# Substitutions in an antibody against a BolA family transcriptional regulator

Target, a BolA family transcriptional regulator (residues written without a prefix): MSKTGEKRQGDPGADPGAELRRRLEAALRPCRLEVLDEGHLHLGHAAAGRGHYRVRIVAEAFRGLPPLERHRRVYAAAGDLLPGRIHALAVEARSPEEA

Starting antibody Fv (heavy and light chains prefixed H: and L:, each numbered sequentially): VH: QVQLVQSGAEVKKPGSSVKVSCKASGGGFSDYKMHWVRQAPGQGLEWMGEIFAGLDTIDYNQRFKGRVTITADESTSTAYMELSSLRSEDTAVYYCARSGDPSQINVFPIWGQGTLVTVSS VL: DIVMTQTPLSLSVTPGQPASISCRSSQSLHDGFGFTKLHWYLQKPGQSPQLLIYEVSKRFSGVPDRFSGSGSGTDFTLKISRVEAEDVGVYYCMQSLQFPYTFGQGTKLEIK

Co-folded model of the target and the binder:
């Protein structure tokens, strides 16, 4: 987007972090959600330009689930963003009583 | 009741590779992260990387510049760490360590006994 | 990388007396959710490290209540109210806020 009158990042599909947030909100209905771009911590990687993200999320859907299943749900919500738009995804998932 | 048992001590020449194994017993291998941490003689602890075998996801400390490869075999409940292009400063005790429950996912409540790798000519 | 700095680097304590170990991080370890990713380990002579305290002040299962942790932001303290002979070893703080996870340089505790 080249003009000031247009939203610089108003298209959710242009920013993988914004799209990831939308998908997580839709799929998991979190009460708290933080999506962090950690690409700057990985500049020495071959995939430094593809994006490294951290997700911190609190959702009722995680109640009673072991860590693997929680992480699988986050990965499922991210869908085809991995590995194309997002190279790596670090997850910290809690239920509300754990937050 | 979870136990991590590592392979035995090794003596290696500079430029070679070493592969350390870490076998988990007590269940849950694929459900938790496995980490690798090393400690040079008389020195502190250095995190090398992690694997979440159930997701097949791996993260490395970039200071090793692709010399470390972490893998897992779910059928044998065994994690592996391979360090290539060995140098004398890679002489250290190498530990595997498993993550805990969700509030402890990025801490290490369970440790292997350590594997001494000595790199000398 | 987040640098973790411990003081003192060694400490000699009479049995039954208190001990205090400081850990300072180069940036805040507070995540946006109200958790602080600072943890403490003890490595007894000849042993693997063992988890003592996670998230500043939460004692791991089986850790005696004479161990306590406190602090916030960048400044953290591990206290032992009454040092016992079995507490001898090297104490490490660790941050897990971001990769790479990093440890302090360690504090060696000895009994006089």

Every structure and binding outcome here came from prediction, and none was measured.

Candidate 1. The substitution H:Pro102Gly removed a CDR-H3 proline that rested against the target's Pro67 and Arg70. It was expected to enhance affinity greatly, and this design became the incumbent, the one carried forward. The glycine only grazed Arg70, Ala93, Arg94 and Glu98, while H:Asp101 settled against Pro67. Losing the rigid ring probably let the loop adopt a better-fitting shape.

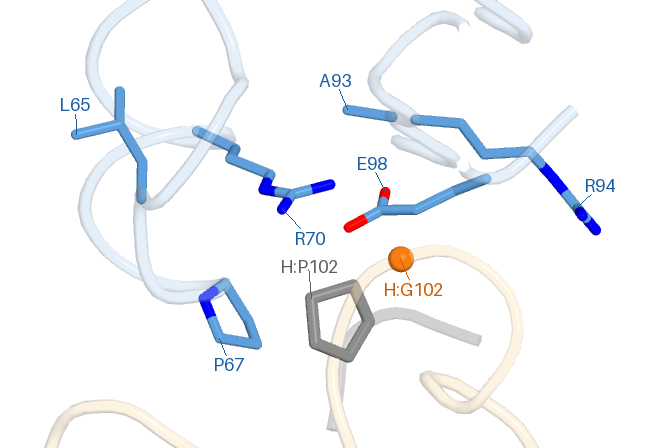
H:Pro102Gly, with the old side chain gray, the new residue orange, and target residues including Pro67, Arg70 and Arg94 blue. These views use one predicted model apiece and draw its polar contacts as dashes; the description keeps to bonds found in a majority of the models.

Candidate 2. H:Ser99Asp and H:Gln104Asn changed two CDR-H3 residues that had no lasting contact with the target. By the model, the pair made binding more likely, and both were kept. Neither new side chain engaged the target, but the H:Gly102 backbone hydrogen-bonded to Arg94, and H:Ile105 moved from Pro67 to Glu92 and Arg94. This suggested an indirect effect on loop shape, attributable to neither substitution alone.

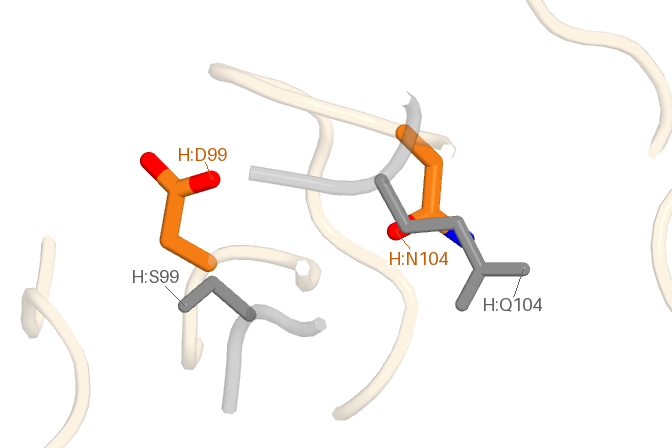
H:Ser99Asp and H:Gln104Asn, with no target residue near enough to draw.

Candidate 3. L:Phe33Ile replaced a CDR-L1 ring that lay across the target's strand residues Arg32, Leu33, Glu34, Arg56, Ile57 and Val58. Affinity was expected to rise, making this the incumbent. Isoleucine gave up Ile57 and Val58 but kept the rest, including a backbone hydrogen bond to Arg32. Meanwhile H:Ile105 reached Ala93 and H:Asn106 hydrogen-bonded to Glu92. The smaller side chain may have let both loops seat better.

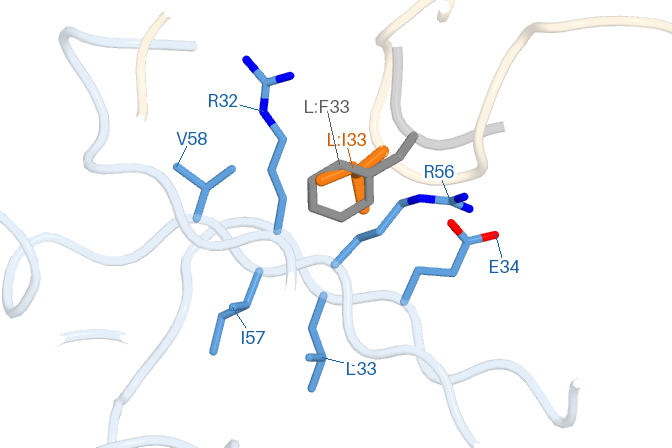
L:Phe33Ile beside target Arg32, Leu33, Glu34, Arg56, Ile57 and Val58.

Candidate 4. L:Phe35Leu trimmed a CDR-L1 side chain that touched the target's Arg94 and Ala99. Predicted affinity held about level, and the incumbent stayed. Leucine lost Ala99 but still met Arg94, so an aromatic ring appeared unnecessary for covering that arginine.

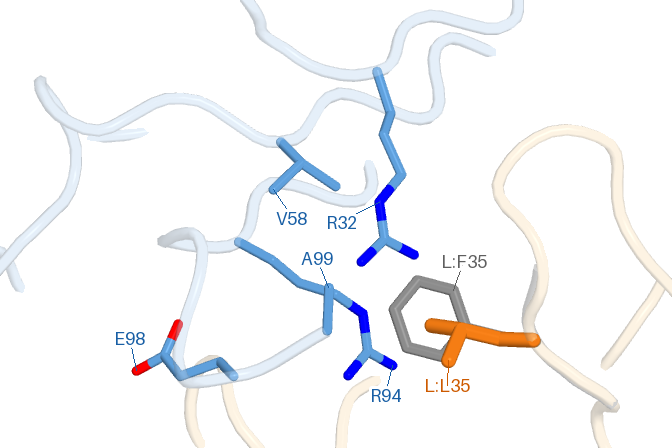
L:Phe35Leu near target Val58, Arg94 and Ala99.

Candidate 5. H:Gly102Val enlarged the lightly contacting CDR-H3 glycine, while L:Asp31Ser replaced a CDR-L1 aspartate salt-bridged to the target's Arg56. The model made this design less likely to bind, and it was dropped. Valine pressed on Glu98, and serine still touched Arg56 without pairing with its charge. The missing salt bridge, a branched residue constraining CDR-H3, or both could have been responsible.

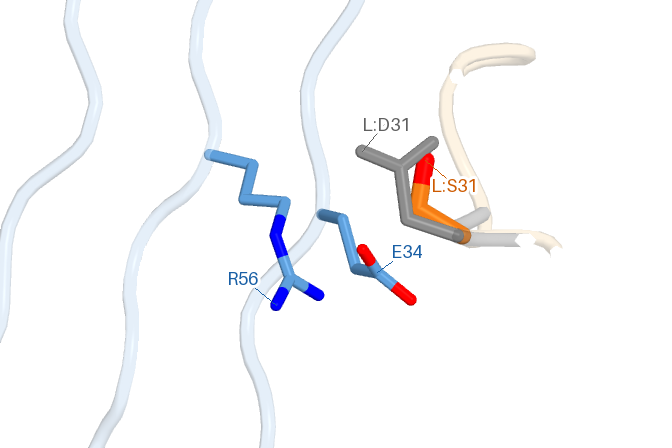
L:Asp31Ser with target Glu34 and Arg56.

Candidate 6. H:Ile105Glu put a charge where CDR-H3 leaned on the target's Glu92, Ala93 and Arg94. Alongside it, L:Phe99Tyr altered a CDR-L3 ring that skimmed Leu41, His42 and Arg54. Expected affinity was much the same, and neither was kept. Glutamate hydrogen-bonded to His71 and the Ala93 backbone, perhaps compensating for the lost packing, while tyrosine remained peripheral.

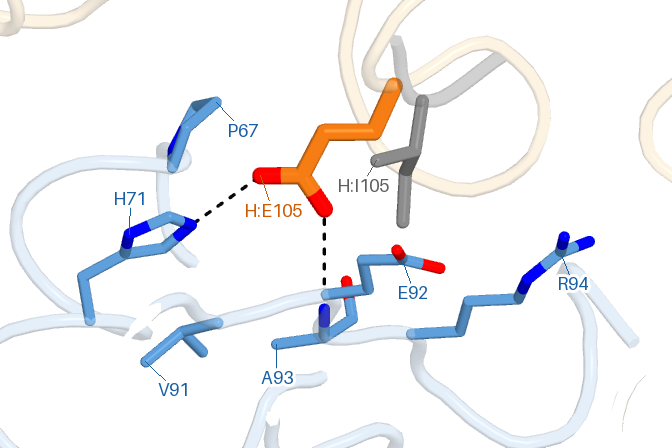
H:Ile105Glu among target His71, Glu92, Ala93 and Arg94.

Candidate 7. H:Asp59Thr removed a CDR-H2 charge that only brushed the target's His42. Binding was about as likely by the model, so the incumbent stood. Threonine's contact with His42 was equally faint, suggesting that charge mattered little at this edge.

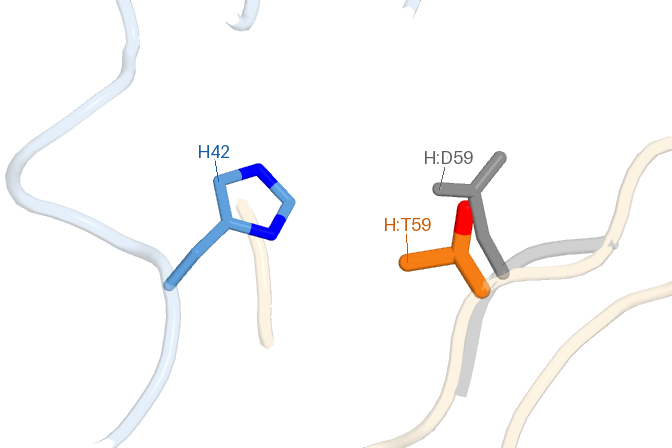
H:Asp59Thr next to target His42.

Candidate 8. H:Ile105Glu came alone this time, again replacing the side chain that covered Glu92, Ala93 and Arg94 of the target. It left predicted affinity essentially unchanged and was not retained. The hydrogen bonds to His71 and the Ala93 backbone reappeared, and H:Asn106 lost its bond to Glu92. The site apparently accepted polar bonding and nonpolar packing as a roughly even trade.

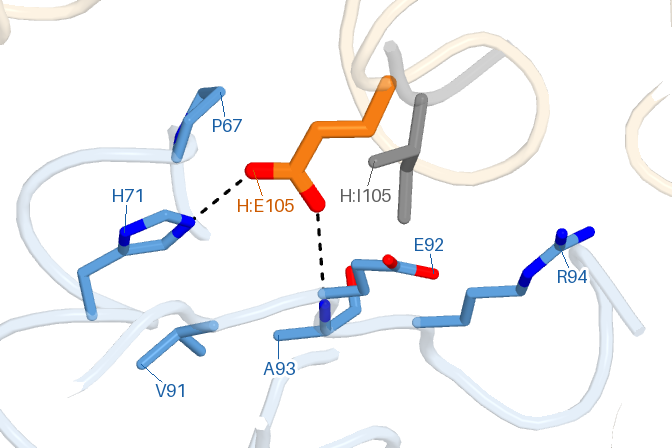
H:Ile105Glu with target Pro67, His71, Glu92, Ala93 and Arg94.

Candidate 9. L:Phe99Ser removed the CDR-L3 ring lying loosely by the target's Leu41, His42 and Arg54. The modelled likelihood of binding hardly moved, and the incumbent remained. Serine still grazed Leu41 and Arg54. Tolerance of so large a size change implied that the ring had contributed little.

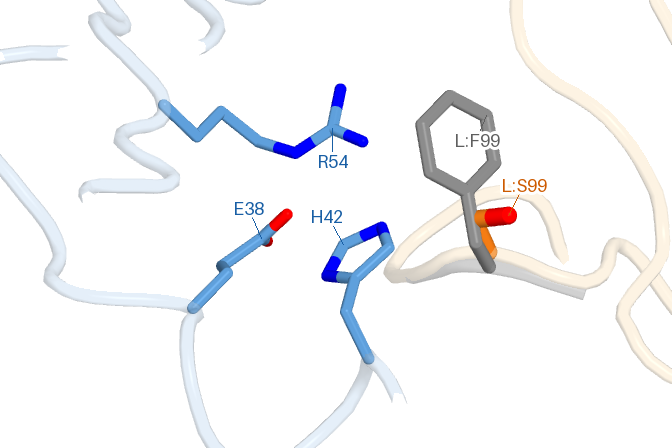
L:Phe99Ser near target Glu38, His42 and Arg54.

Candidate 10. L:Leu97His changed a CDR-L3 residue whose backbone hydrogen-bonded to the target's Arg56. No real change in affinity was expected, and leucine stayed. Histidine made the same bond, presumably because a main-chain contact can survive a new side chain if the loop holds its shape.

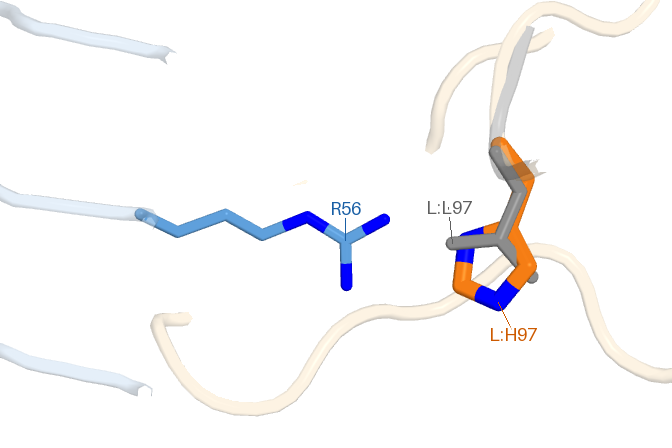
L:Leu97His beside target Arg56.

Candidate 11. In CDR-L1, L:Gly32Ser replaced a glycine whose backbone bonded to the target's Glu34, and L:Ile33Phe restored the ring where isoleucine touched Arg32, Leu33, Glu34 and Arg56. Together they were expected to reduce affinity sharply and were discarded. Serine hydrogen-bonded to Glu34 and phenylalanine regained Ile57 and Val58, while H:Ile105 lost Ala93. Undoing candidate 3 probably explained part of the drop, and its size hinted that serine, or the combination, added a cost.

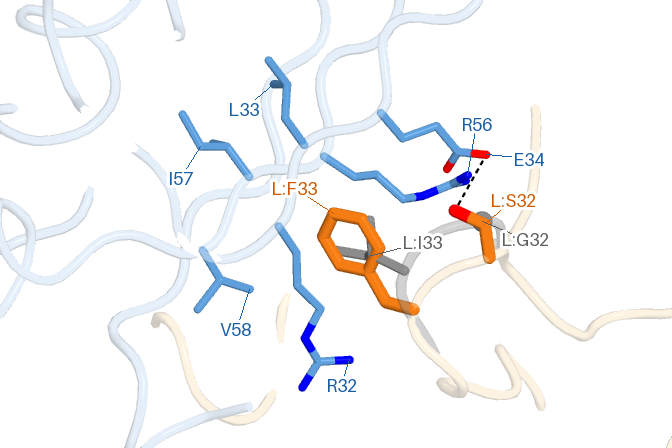
L:Gly32Ser and L:Ile33Phe against target Arg32, Leu33, Glu34, Arg56, Ile57 and Val58.

Candidate 12. H:Phe52Met exchanged a CDR-H2 ring resting on the target's helical Pro67, Leu68 and His71, and L:Phe99Tyr revisited the loosely engaged CDR-L3 position. By the model, binding was neither more nor less likely, and the incumbent held. Methionine retained Leu68 and His71, H:Asp31 picked up Pro67, and tyrosine met His42. A flexible hydrophobic side chain seemed adequate against this helix, at least in this pairing.

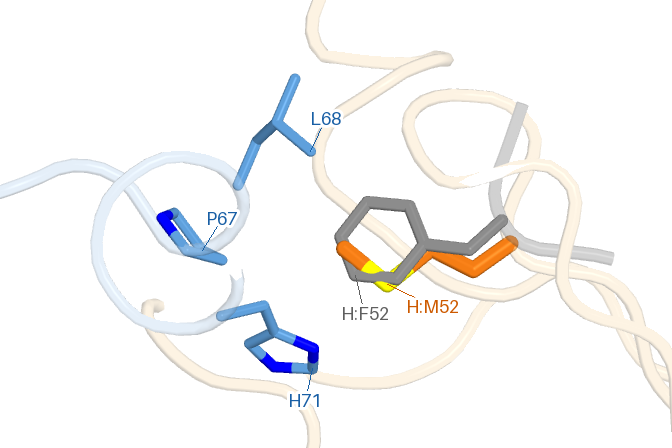
H:Phe52Met facing target Pro67, Leu68 and His71.

Candidate 13. L:Ile33Trp placed the largest aromatic side chain where isoleucine met the target's Arg32, Leu33, Glu34 and Arg56. It was expected to reduce affinity and was set aside. Tryptophan kept those contacts and added Ile57, but H:Ile105 came away from Glu92, Ala93 and Arg94. As with phenylalanine, bulk here may have bought local contact at the expense of fit elsewhere.

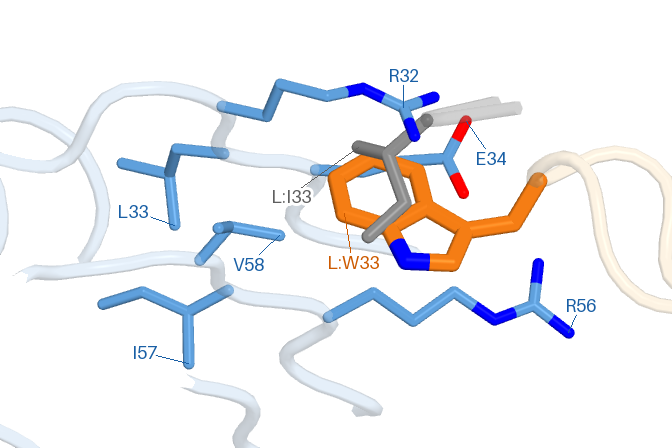
L:Ile33Trp over target Arg32, Leu33, Glu34, Arg56 and Ile57.

Candidate 14. H:Thr57Ser took a methyl group from a CDR-H2 residue in glancing contact with the target's Tyr75. Predicted affinity stayed about the same, as did the choice of incumbent. Serine approached Tyr75 just as lightly, so the methyl group seemed dispensable.

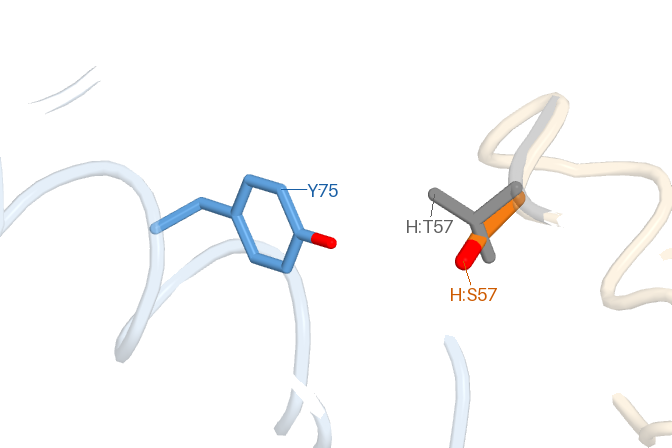
H:Thr57Ser near target Tyr75.

Candidate 15. H:Gly54Trp enlarged a CDR-H2 glycine that scarcely reached the target's Leu68 and Arg72, while L:Gly32Arg replaced the glycine bonded to Glu34. This design was less likely to bind, by the model, and went no further. Tryptophan lay against Leu68 and Arg72, and arginine kept the backbone bond while resting on Glu34. These added contacts did not explain the loss, and neither substitution was tested alone.

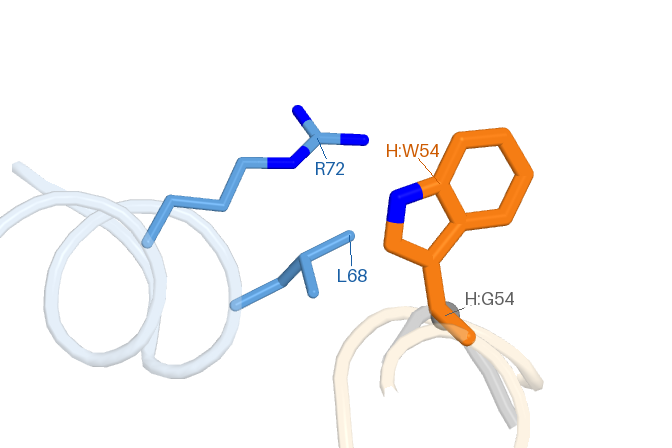
H:Gly54Trp beside target Leu68 and Arg72.

Candidate 16. L:Gly32Tyr added a ring at the CDR-L1 position whose backbone held the target's Glu34. The expected effect on affinity was negligible, and glycine was retained. Tyrosine preserved the bond and also leaned on Glu34. The position evidently had room, so size alone at L:32 was an unlikely explanation for candidates 11 and 15.

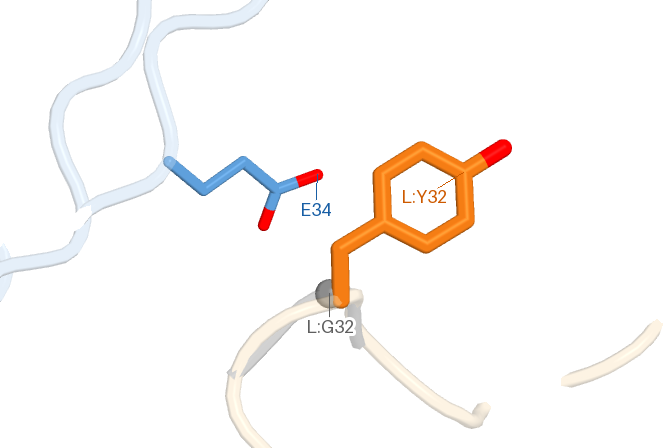
L:Gly32Tyr next to target Glu34.

Candidate 17. H:Gly100Tyr replaced a CDR-H3 glycine that just brushed the target's Pro67. Reduced affinity was predicted, leaving the incumbent in place. Tyrosine found no stable target partner. H:Asp31 lost its main-chain bond with Leu68, H:Phe52 left Pro67, and H:Ile105 left Glu92, but candidate 7 had tolerated those same losses. The contacts thus gave no clear cause, although the loop may have needed glycine's small size or flexibility.

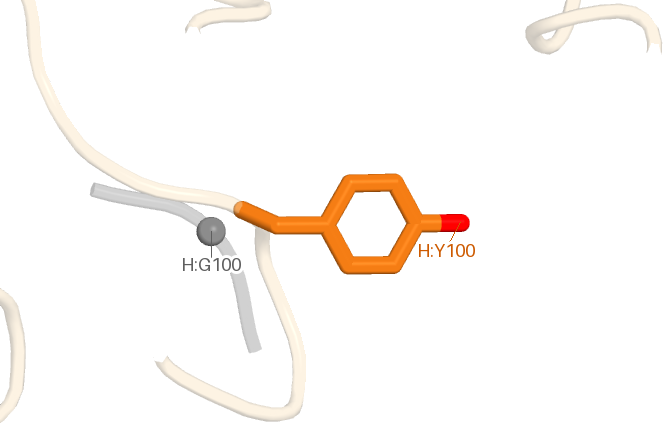
H:Gly100Tyr, with no target residue close enough to show.

Candidate 18. H:Ile105Pro replaced the CDR-H3 residue covering the target's Glu92, Ala93 and Arg94, and L:Asp31Leu replaced the salt-bridge partner of Arg56. The model made binding far less likely, and both were rejected. Proline held only Arg94, while leucine touched Arg56 without balancing its charge. The lost salt bridge, shared with candidate 5, was a plausible cause, as was proline's restriction of the backbone.

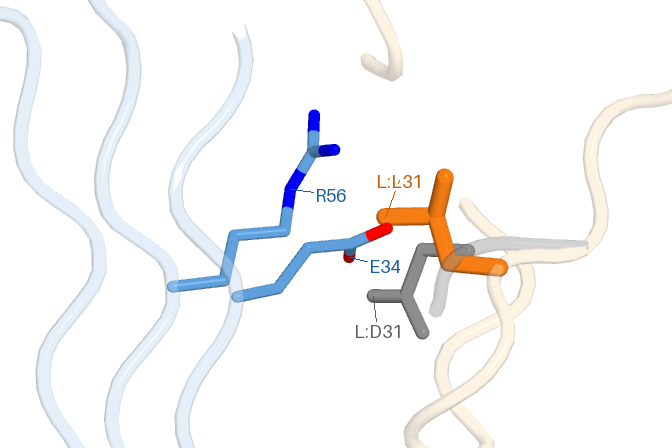
L:Asp31Leu with target Glu34 and Arg56.

The best design overall was candidate 3, carrying H:Ser99Asp, H:Pro102Gly, H:Gln104Asn and L:Phe33Ile. Its interface was confidently predicted, and by the model it was far more likely to bind than the start.

Final sequence: VH: QVQLVQSGAEVKKPGSSVKVSCKASGGGFSDYKMHWVRQAPGQGLEWMGEIFAGLDTIDYNQRFKGRVTITADESTSTAYMELSSLRSEDTAVYYCARDGDGSNINVFPIWGQGTLVTVSS VL: DIVMTQTPLSLSVTPGQPASISCRSSQSLHDGIGFTKLHWYLQKPGQSPQLLIYEVSKRFSGVPDRFSGSGSGTDFTLKISRVEAEDVGVYYCMQSLQFPYTFGQGTKLEIK

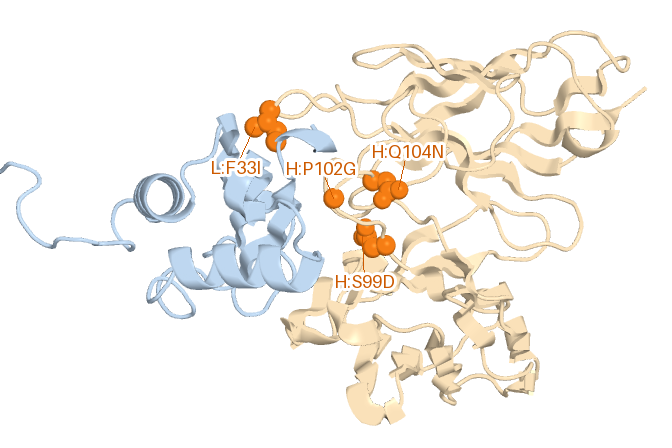
The final complex, with the target pale blue, the binder pale orange and the side chains that differ from the start as orange spheres.

The predictions favored a binder that met the target's charged strands with complementary charges and compact packing. L:Asp31 paired with Arg56, L:Lys37 with Glu92 and L:Glu55 with Arg94, although the last two were never varied. At L:33, isoleucine was preferred to phenylalanine or tryptophan, while either phenylalanine or leucine at L:35 could cover Arg94. The helical patch of Pro67, Leu68 and His71 was met by the aromatic and hydrophobic side chains of H:Tyr32, H:Phe52 and H:Leu55.

In CDR-H3, the predictions favored glycine at H:100 and H:102, the pair H:Asp99 and H:Asn104, and either isoleucine or glutamate at H:105. The substitutions tried at H:57, H:59, L:97 and L:99 made little difference. The clearest things to avoid were proline at H:102, tyrosine at H:100 and large rings at L:33. Losing the acid at L:31 also looked unfavorable, though it was seen only alongside other substitutions.